# Designing a nanobody against a phage repressor protein

The target is a phage repressor protein from Microbacteriaceae, possibly a single domain of it.

Target sequence: MTTYQPRLADTLSRMETRSARFNAAVGKQLRAEIAAGGSNITDMARMIGIARSALDNYVTGKRAIPIPIAYKVCESLGIDPHVVVARAEERFATETRHTAAR

Starting nanobody (numbered sequentially, like the target): QVQLQESGGGLVQPGGSLRLSCAASGDTSSINLVGWYRQAPGHQRELVAVKNSGGSSMYTESVKGRFTISRDNARKMVYLQMNSLKPEDTAVYYCNAKIRIELPRGSAVIQYWGQGTQVTVSS

This is the structural model for those sequences.
Amino acid sequence: MTTYQPRLADTLSRMETRSARFNAAVGKQLRAEIAAGGSNITDMARMIGIARSALDNYVTGKRAIPIPIAYKVCESLGIDPHVVVARAEERFATETRHTAAR
Amino acid sequence: QVQLQESGGGLVQPGGSLRLSCAASGDTSSINLVGWYRQAPGHQRELVAVKNSGGSSMYTESVKGRFTISRDNARKMVYLQMNSLKPEDTAVYYCNAKIRIELPRGSAVIQYWGQGTQVTVSS
């Protein structure tokens, strides 16, 4: 039986991909919650005190969303942060099972 | 169903104060978020303040330190205390209430609006 030992760079690259995908799942979940709450990116950005383009990058997964920003969005929407995380985990788990099966 | 009725608007000089009231009626026990919005002529409606069922309040930057949202669940009232008013605060102010509904395929939010009350800040 041949022992498989992937290079460290390959392993780190796969970890970075999973981390980025999880953060994107959180951002995308917050985008869904903003829309469900009858708000929009412009009003939310104004309320939490950041540029509209910055919030858009976070909730589309183009940039990693900071935990403090995610928390402020939840406060503004009246949603418990752990509910958002749970929903994001479900989204992430579905995507991870598909990727892992390759 | 929820009905909202605002009152307390009026004409005030710069630096003055007003307290807006929003009376809620109907099935108000499920409301998880209350808020105030405003719309000035020629502008889109903007969110001013919200208060969640956990007691946290958030404000748009231009009103922080000057406006206070509060809620009296026993009287079914939401208030907006507006201090140090400026001409740029001139707008129609709307009360808003939101209820989250769990559906088989996920959550939906139903929102309710009042008819608005005019606030005019003029020297």

All structures and effects described here are model predictions, and none has been checked by experiment.

## 1. Lys98Asn/Ser107Glu

With Lys98Asn/Ser107Glu, both in the binder's CDR3, predicted affinity was far lower than for the starting design. Lys98 had only grazed the target's Gly37, while Ser107 had hydrogen-bonded to the target's Arg87. A glutamate might seem a natural partner for that arginine, but the model could not place the mutant confidently. Neither change could be blamed individually, and the starting design remained the current lead.

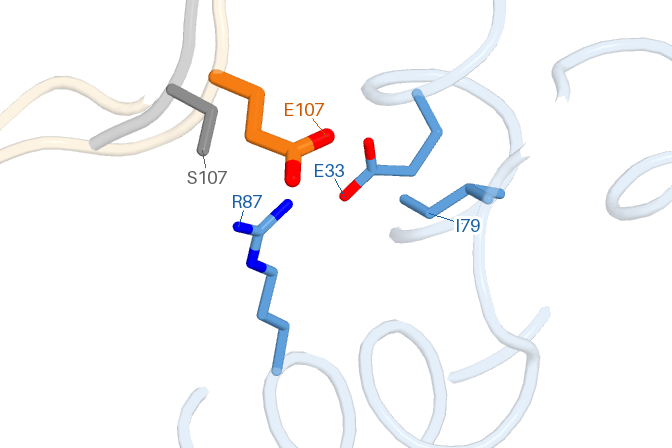
Ser107Glu near the target's Glu33, Ile79 and Arg87, with the old side chain gray, the new one orange and target residues blue. Here and below, any dashes link polar atoms that lie close in one sampled model; the text goes by what most predictions agree on, which may be fewer bonds.

## 2. Met58Asp

Met58Asp, in CDR2, was predicted to be very harmful and was dropped. The methionine had lain against the target's Lys72, Glu75 and Ser76, whereas the aspartate mutant had no reliable pose. A short, charged side chain probably could not replace that packing, and it may also have been repelled by Glu75.

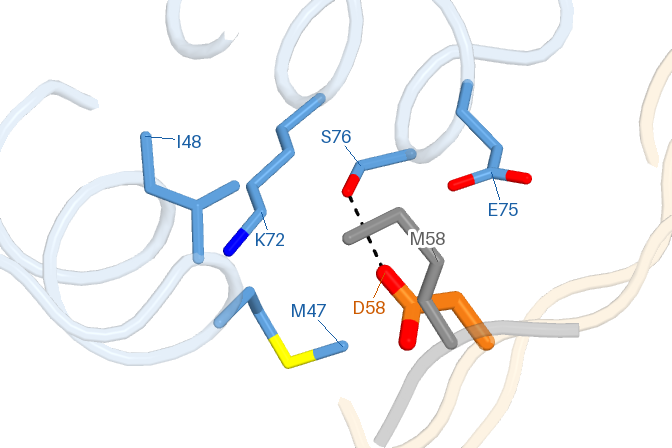
Met58Asp with the target's Met47, Ile48, Lys72, Glu75 and Ser76.

## 3. Gly106Val

The CDR3 mutant Gly106Val was more likely to bind, by the model, and became the current lead. Glycine had made no consistent contact, but valine packed against Ala32 and Glu33 on a target helix. The backbones of the binder's Arg105 and Ser107 gained hydrogen bonds to the target's Gln29 and Glu33, respectively, and Met58 reached the target's Met47. Valine probably both added nonpolar surface and steadied a flexible loop.

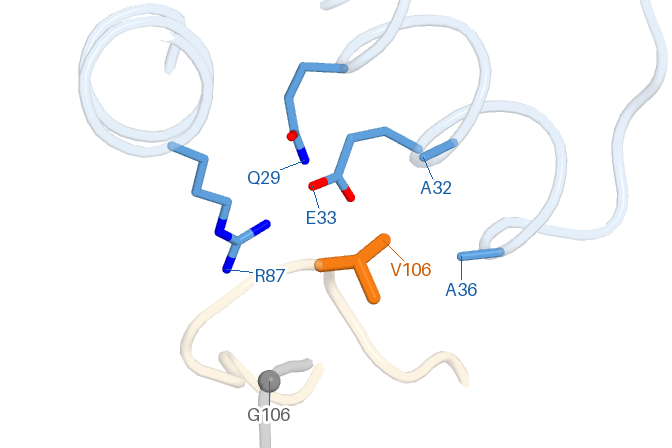
Gly106Val, with the old binder overlaid on the new pose, near the target's Gln29, Ala32, Glu33, Ala36 and Arg87.

## 4. Arg100Phe/Ala108Leu

Pairing two CDR3 changes in Arg100Phe/Ala108Leu made predicted affinity much lower, so the pair was not kept. In the current lead, Arg100 formed a salt bridge with the target's Glu33, hydrogen-bonded to the backbone of Leu77 and rested against Ile79. Ala108 had no regular partner. The mutant yielded no trustworthy pose, and its result alone could not separate the two changes.

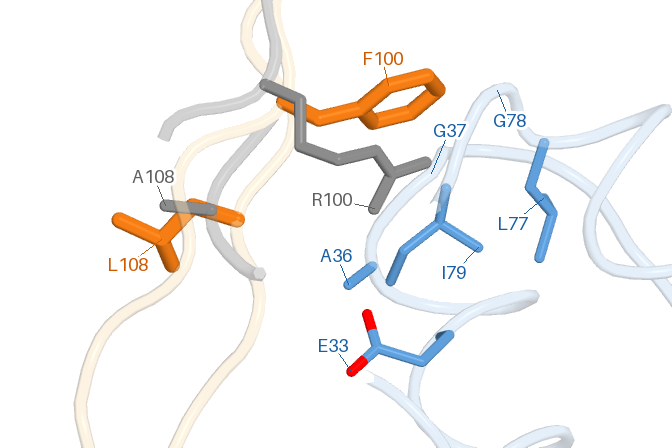
Arg100Phe/Ala108Leu overlaid on the earlier design's pose, near the target's Glu33, Ala36, Gly37, Leu77, Gly78 and Ile79.

## 5. Arg100Phe

On its own, Arg100Phe was predicted to be severely harmful and was discarded. The complex again could not be modelled with confidence, so this change was enough to account for the previous result. Phenylalanine can supply neither arginine's salt bridge nor its side-chain hydrogen bond, and this version of the binder may have depended on them.

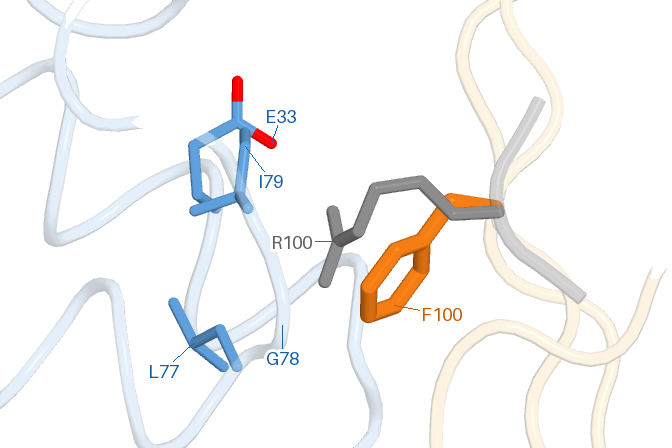
Arg100Phe overlaid on the earlier design's pose, beside the target's Glu33, Leu77, Gly78 and Ile79.

## 6. Met58Ser

Met58Ser left the binder less likely to bind, by the model, and methionine was retained. Where methionine had packed against the target's Met47, Lys72, Glu75 and Ser76, serine only brushed Met47, Glu75 and Ser76. Since even an uncharged replacement lost ground, the position appeared to need length and nonpolar surface.

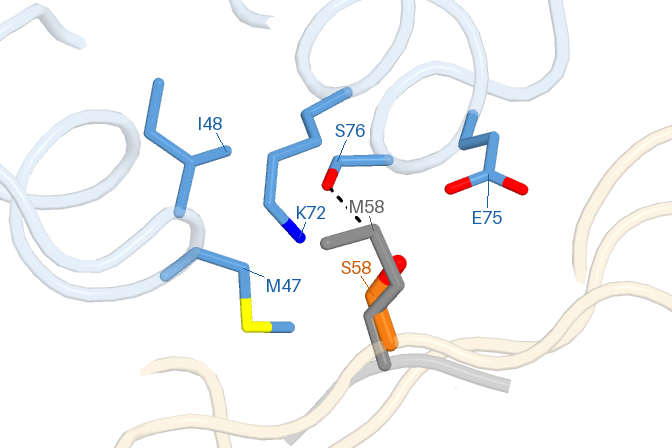
Met58Ser among the target's Met47, Ile48, Lys72, Glu75 and Ser76.

## 7. Arg100Tyr

Predicted affinity was far lower with Arg100Tyr, and the current lead stood. No dependable pose emerged. Tyrosine has a hydroxyl that can donate a hydrogen bond, but its rigid, neutral ring apparently could not stand in for an arginine that engaged the target's Glu33, Leu77 and Ile79.

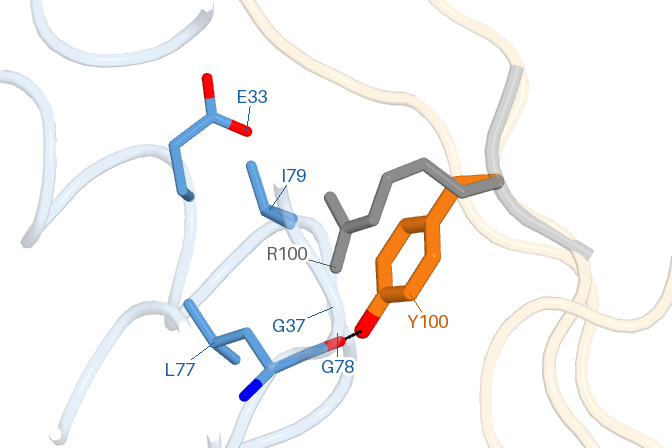
Arg100Tyr with the target's Glu33, Gly37, Leu77, Gly78 and Ile79.

## 8. Val106Ile/Ser107Leu

The double mutant Val106Ile/Ser107Leu was much less likely to bind, by the model, and was set aside. Val106 had packed on the target's Ala32 and Glu33, and the Ser107 side chain had hydrogen-bonded to Glu33 and Arg87. The mutant's placement was uncertain. Leucine cannot make those side-chain bonds, and the extra bulk may have crowded the loop, but neither change was tested alone.

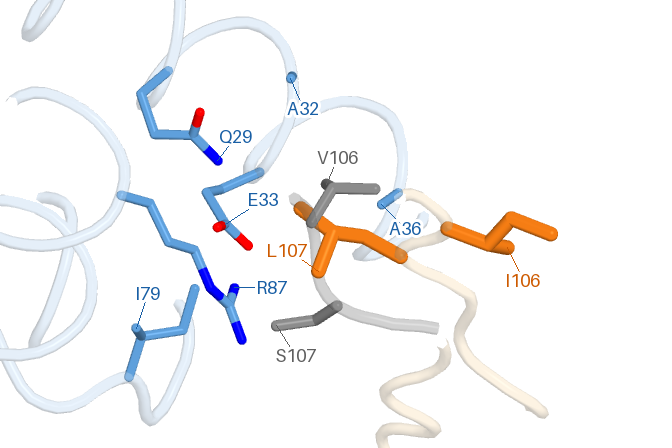
Val106Ile/Ser107Leu near the target's Gln29, Ala32, Glu33, Ala36, Ile79 and Arg87.

## 9. Arg105Lys

Arg105Lys, in CDR3, was predicted to be harmless but no improvement, so arginine stayed. Both residues hydrogen-bonded to the target's Gln29 through their backbone. A contact made by the main chain can survive a side-chain swap, which probably explained the tolerance.

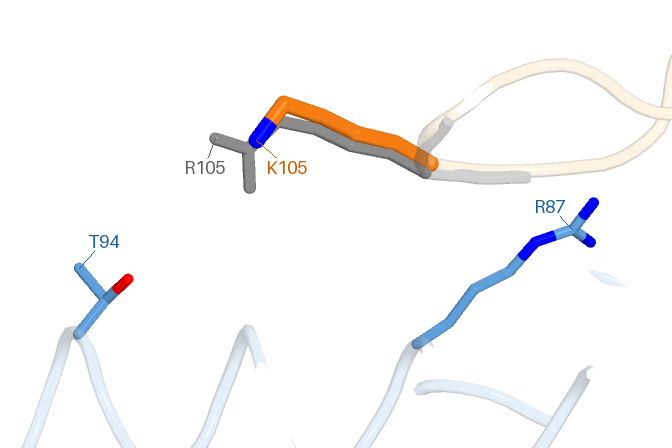
Arg105Lys with the target's Arg87 and Thr94.

## 10. Val109Ala

Shortening a CDR3 side chain with Val109Ala gave higher predicted affinity, and this mutant became the current lead. Valine had packed against the target's Ala36 and Gly37. Alanine still packed on Gly37 and now formed a backbone-to-backbone hydrogen bond with Ala36, suggesting that the smaller residue let the main chains approach each other.

Nearby, the binder's Lys98 settled against the target's Gly38, while Val106 gained packing on Ala36 and a backbone hydrogen bond to Arg87. Ser107 gave up its side-chain bond to Glu33.

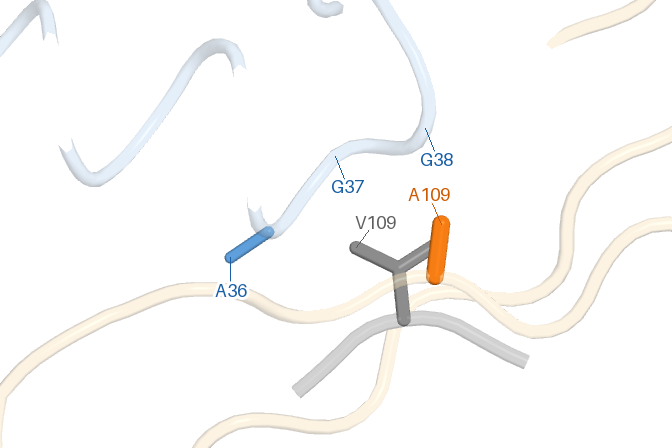
Val109Ala beside the target's Ala36, Gly37 and Gly38.

## 11. Arg100Phe with Ala109 in place

Applied to the new lead, Arg100Phe was predicted to be strongly harmful and was rejected. The model found no convincing pose. Arg100 had by now been only in light contact with the target's Gly78 and Ile79, without its earlier salt bridge, so the contacts did not explain so large a loss.

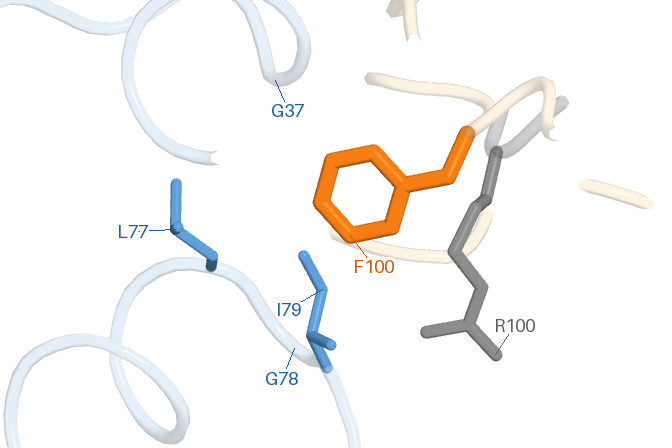
Arg100Phe overlaid on the earlier design's pose, near the target's Gly37, Leu77, Gly78 and Ile79.

## 12. Met58Leu

Predicted affinity was about the same with Met58Leu, which was not carried forward. Leucine preserved the packing against the target's Met47, Glu75 and Ser76, although it lost methionine's contact with Ile48. Alongside the aspartate and serine results, this suggested that the site needed a sizeable hydrophobic side chain, though not necessarily methionine.

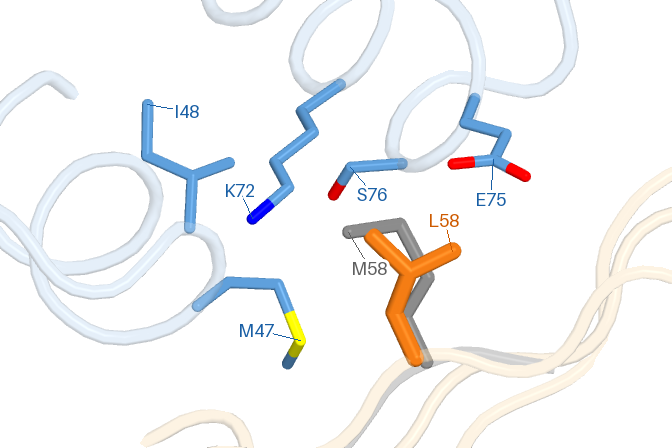
Met58Leu with the target's Met47, Ile48, Lys72, Glu75 and Ser76.

## 13. Val106Tyr

Val106Tyr was predicted to be harmful, and valine was kept. Tyrosine still packed on the target's Ala36, but the contacts with Ala32 and Glu33 and the backbone bond to Arg87 disappeared. New packing between the binder's Asn52 and the target's Gly78 did not compensate. With valine favored over both glycine and tyrosine, the site seemed to suit a compact nonpolar group.

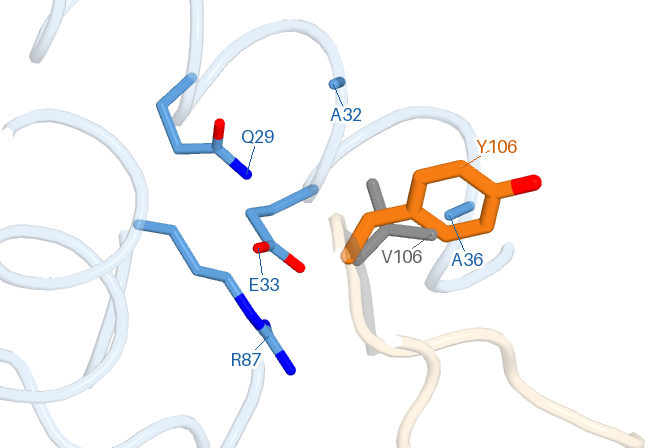
Val106Tyr near the target's Gln29, Ala32, Glu33, Ala36 and Arg87.

## 14. Tyr59Leu

The CDR2 mutant Tyr59Leu was about as likely to bind as the current lead, by the model, and did not replace it. Either side chain merely skimmed the target's Met47, so position 59 probably contributed little. The neighboring Met58 picked up packing against the target's Lys72 without any clear benefit.

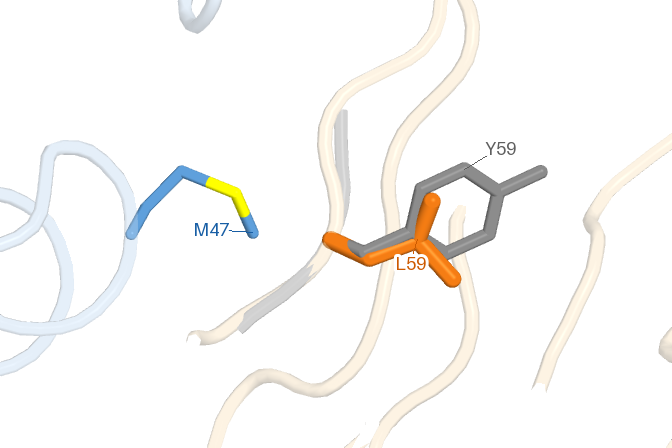
Tyr59Leu beside the target's Met47.

## 15. Val50Phe

With Val50Phe, in CDR2, predicted affinity was lower, and the change was abandoned. Phenylalanine packed against the target's Met47 and Ser76, which valine had scarcely reached. However, the binder's Thr60 lost its packing on the target's Arg46, and Val106 lost its backbone bond to Arg87. The ring may have shifted the whole binder, trading a local gain for losses elsewhere.

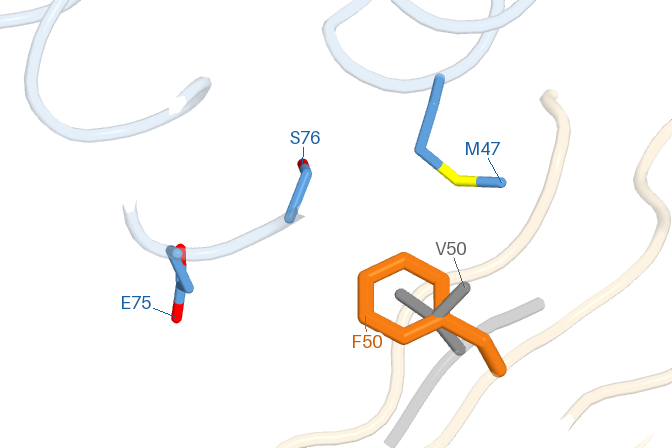
Val50Phe with the target's Met47, Glu75 and Ser76.

## 16. Gly54Arg/Ala108Leu

Gly54Arg/Ala108Leu, spanning CDR2 and CDR3, was predicted to be helpful and became the current lead. Gly54 had lacked a stable contact, whereas arginine reached the target's Asp80 and formed a salt bridge. Leu108 packed against the target's Ala36, which alanine had only grazed, and the binder's Asn32 regained a hydrogen bond to the backbone of the target's Gly78. Both the charge pairing and the added nonpolar contact were plausible contributors, but their shares could not be separated.

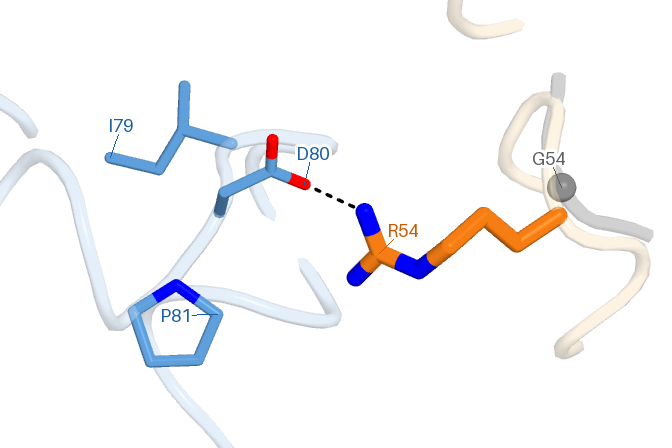
Gly54Arg near the target's Ile79, Asp80 and Pro81.

## 17. Arg100Tyr with Arg54 and Leu108 in place

In this background, Arg100Tyr made the binder far less likely to bind, by the model, and was not adopted. Arg100 had been hydrogen-bonded to the backbone of the target's Gly78, and the tyrosine mutant could not be positioned reliably. The ring may have fitted poorly against this target loop, but without a pose the cause stayed uncertain.

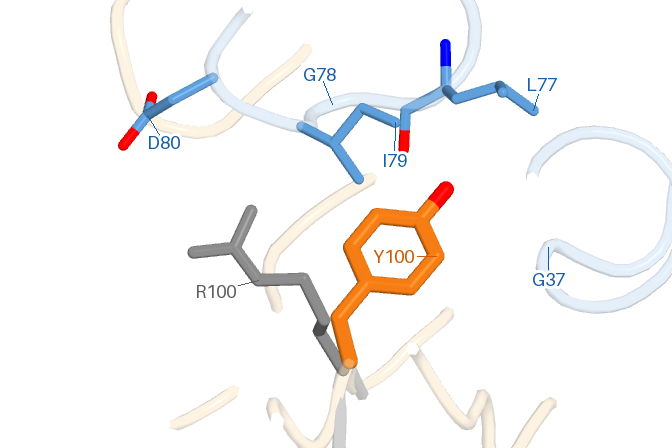
Arg100Tyr overlaid on the earlier design's pose, near the target's Gly37, Leu77, Gly78, Ile79 and Asp80.

## 18. Arg100Phe with Arg54 and Leu108 in place

Here Arg100Phe was predicted to be harmless, though it offered no gain and was not kept. Phenylalanine packed against the target's Gly78 and Ile79, while the hydrogen bonds from the binder's Arg100 and Asn32 to the Gly78 backbone were lost.

The same change had been very damaging in earlier leads, so the contacts added by Gly54Arg/Ala108Leu may have made the pose less dependent on arginine. The contacts did not reveal why tyrosine, larger by just a hydroxyl, fared so differently.

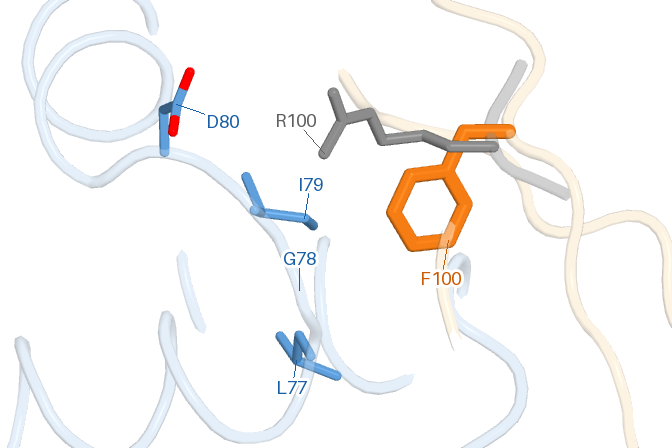
Arg100Phe beside the target's Leu77, Gly78, Ile79 and Asp80.

## What this target wants from a binder

The best design was mutant 16, carrying Gly54Arg/Gly106Val/Ala108Leu/Val109Ala. Its predicted affinity was far higher than that of the starting nanobody, and its interface was modelled with confidence.

Final sequence: QVQLQESGGGLVQPGGSLRLSCAASGDTSSINLVGWYRQAPGHQRELVAVKNSRGSSMYTESVKGRFTISRDNARKMVYLQMNSLKPEDTAVYYCNAKIRIELPRVSLAIQYWGQGTQVTVSS

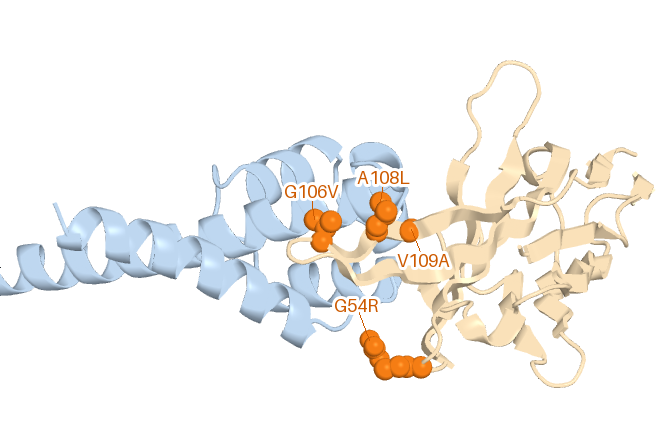
The whole final complex, with the target pale blue, the binder pale orange and the side chains that differ from the start as orange spheres.

The predictions favored a close fit between CDR3 and the target's Gln29 to Gly37 stretch, with a compact hydrophobic residue at binder position 106 and a small one at 109. Leucine at 108 added packing, though its separate benefit was unproven. Backbone hydrogen bonds supported this loop, and the binder's Glu102 and Ser107 engaged the target's Arg87.

In CDR2, the model preferred methionine or leucine at 58, against the target's Met47, Glu75 and Ser76. The best design also paired Arg54 with the target's Asp80, and the framework's Glu46 with the target's Arg46. The binder's Asn32, Leu33 and Arg100 held the target's Leu77 and Gly78. Arginine was the safest choice at 100, since phenylalanine was tolerated only in the final background.

The predictions argued against short polar or acidic residues at 58, phenylalanine at 50, and tyrosine at 100 or 106. Replacing Ser107 also looked risky, although it was only ever changed together with another residue.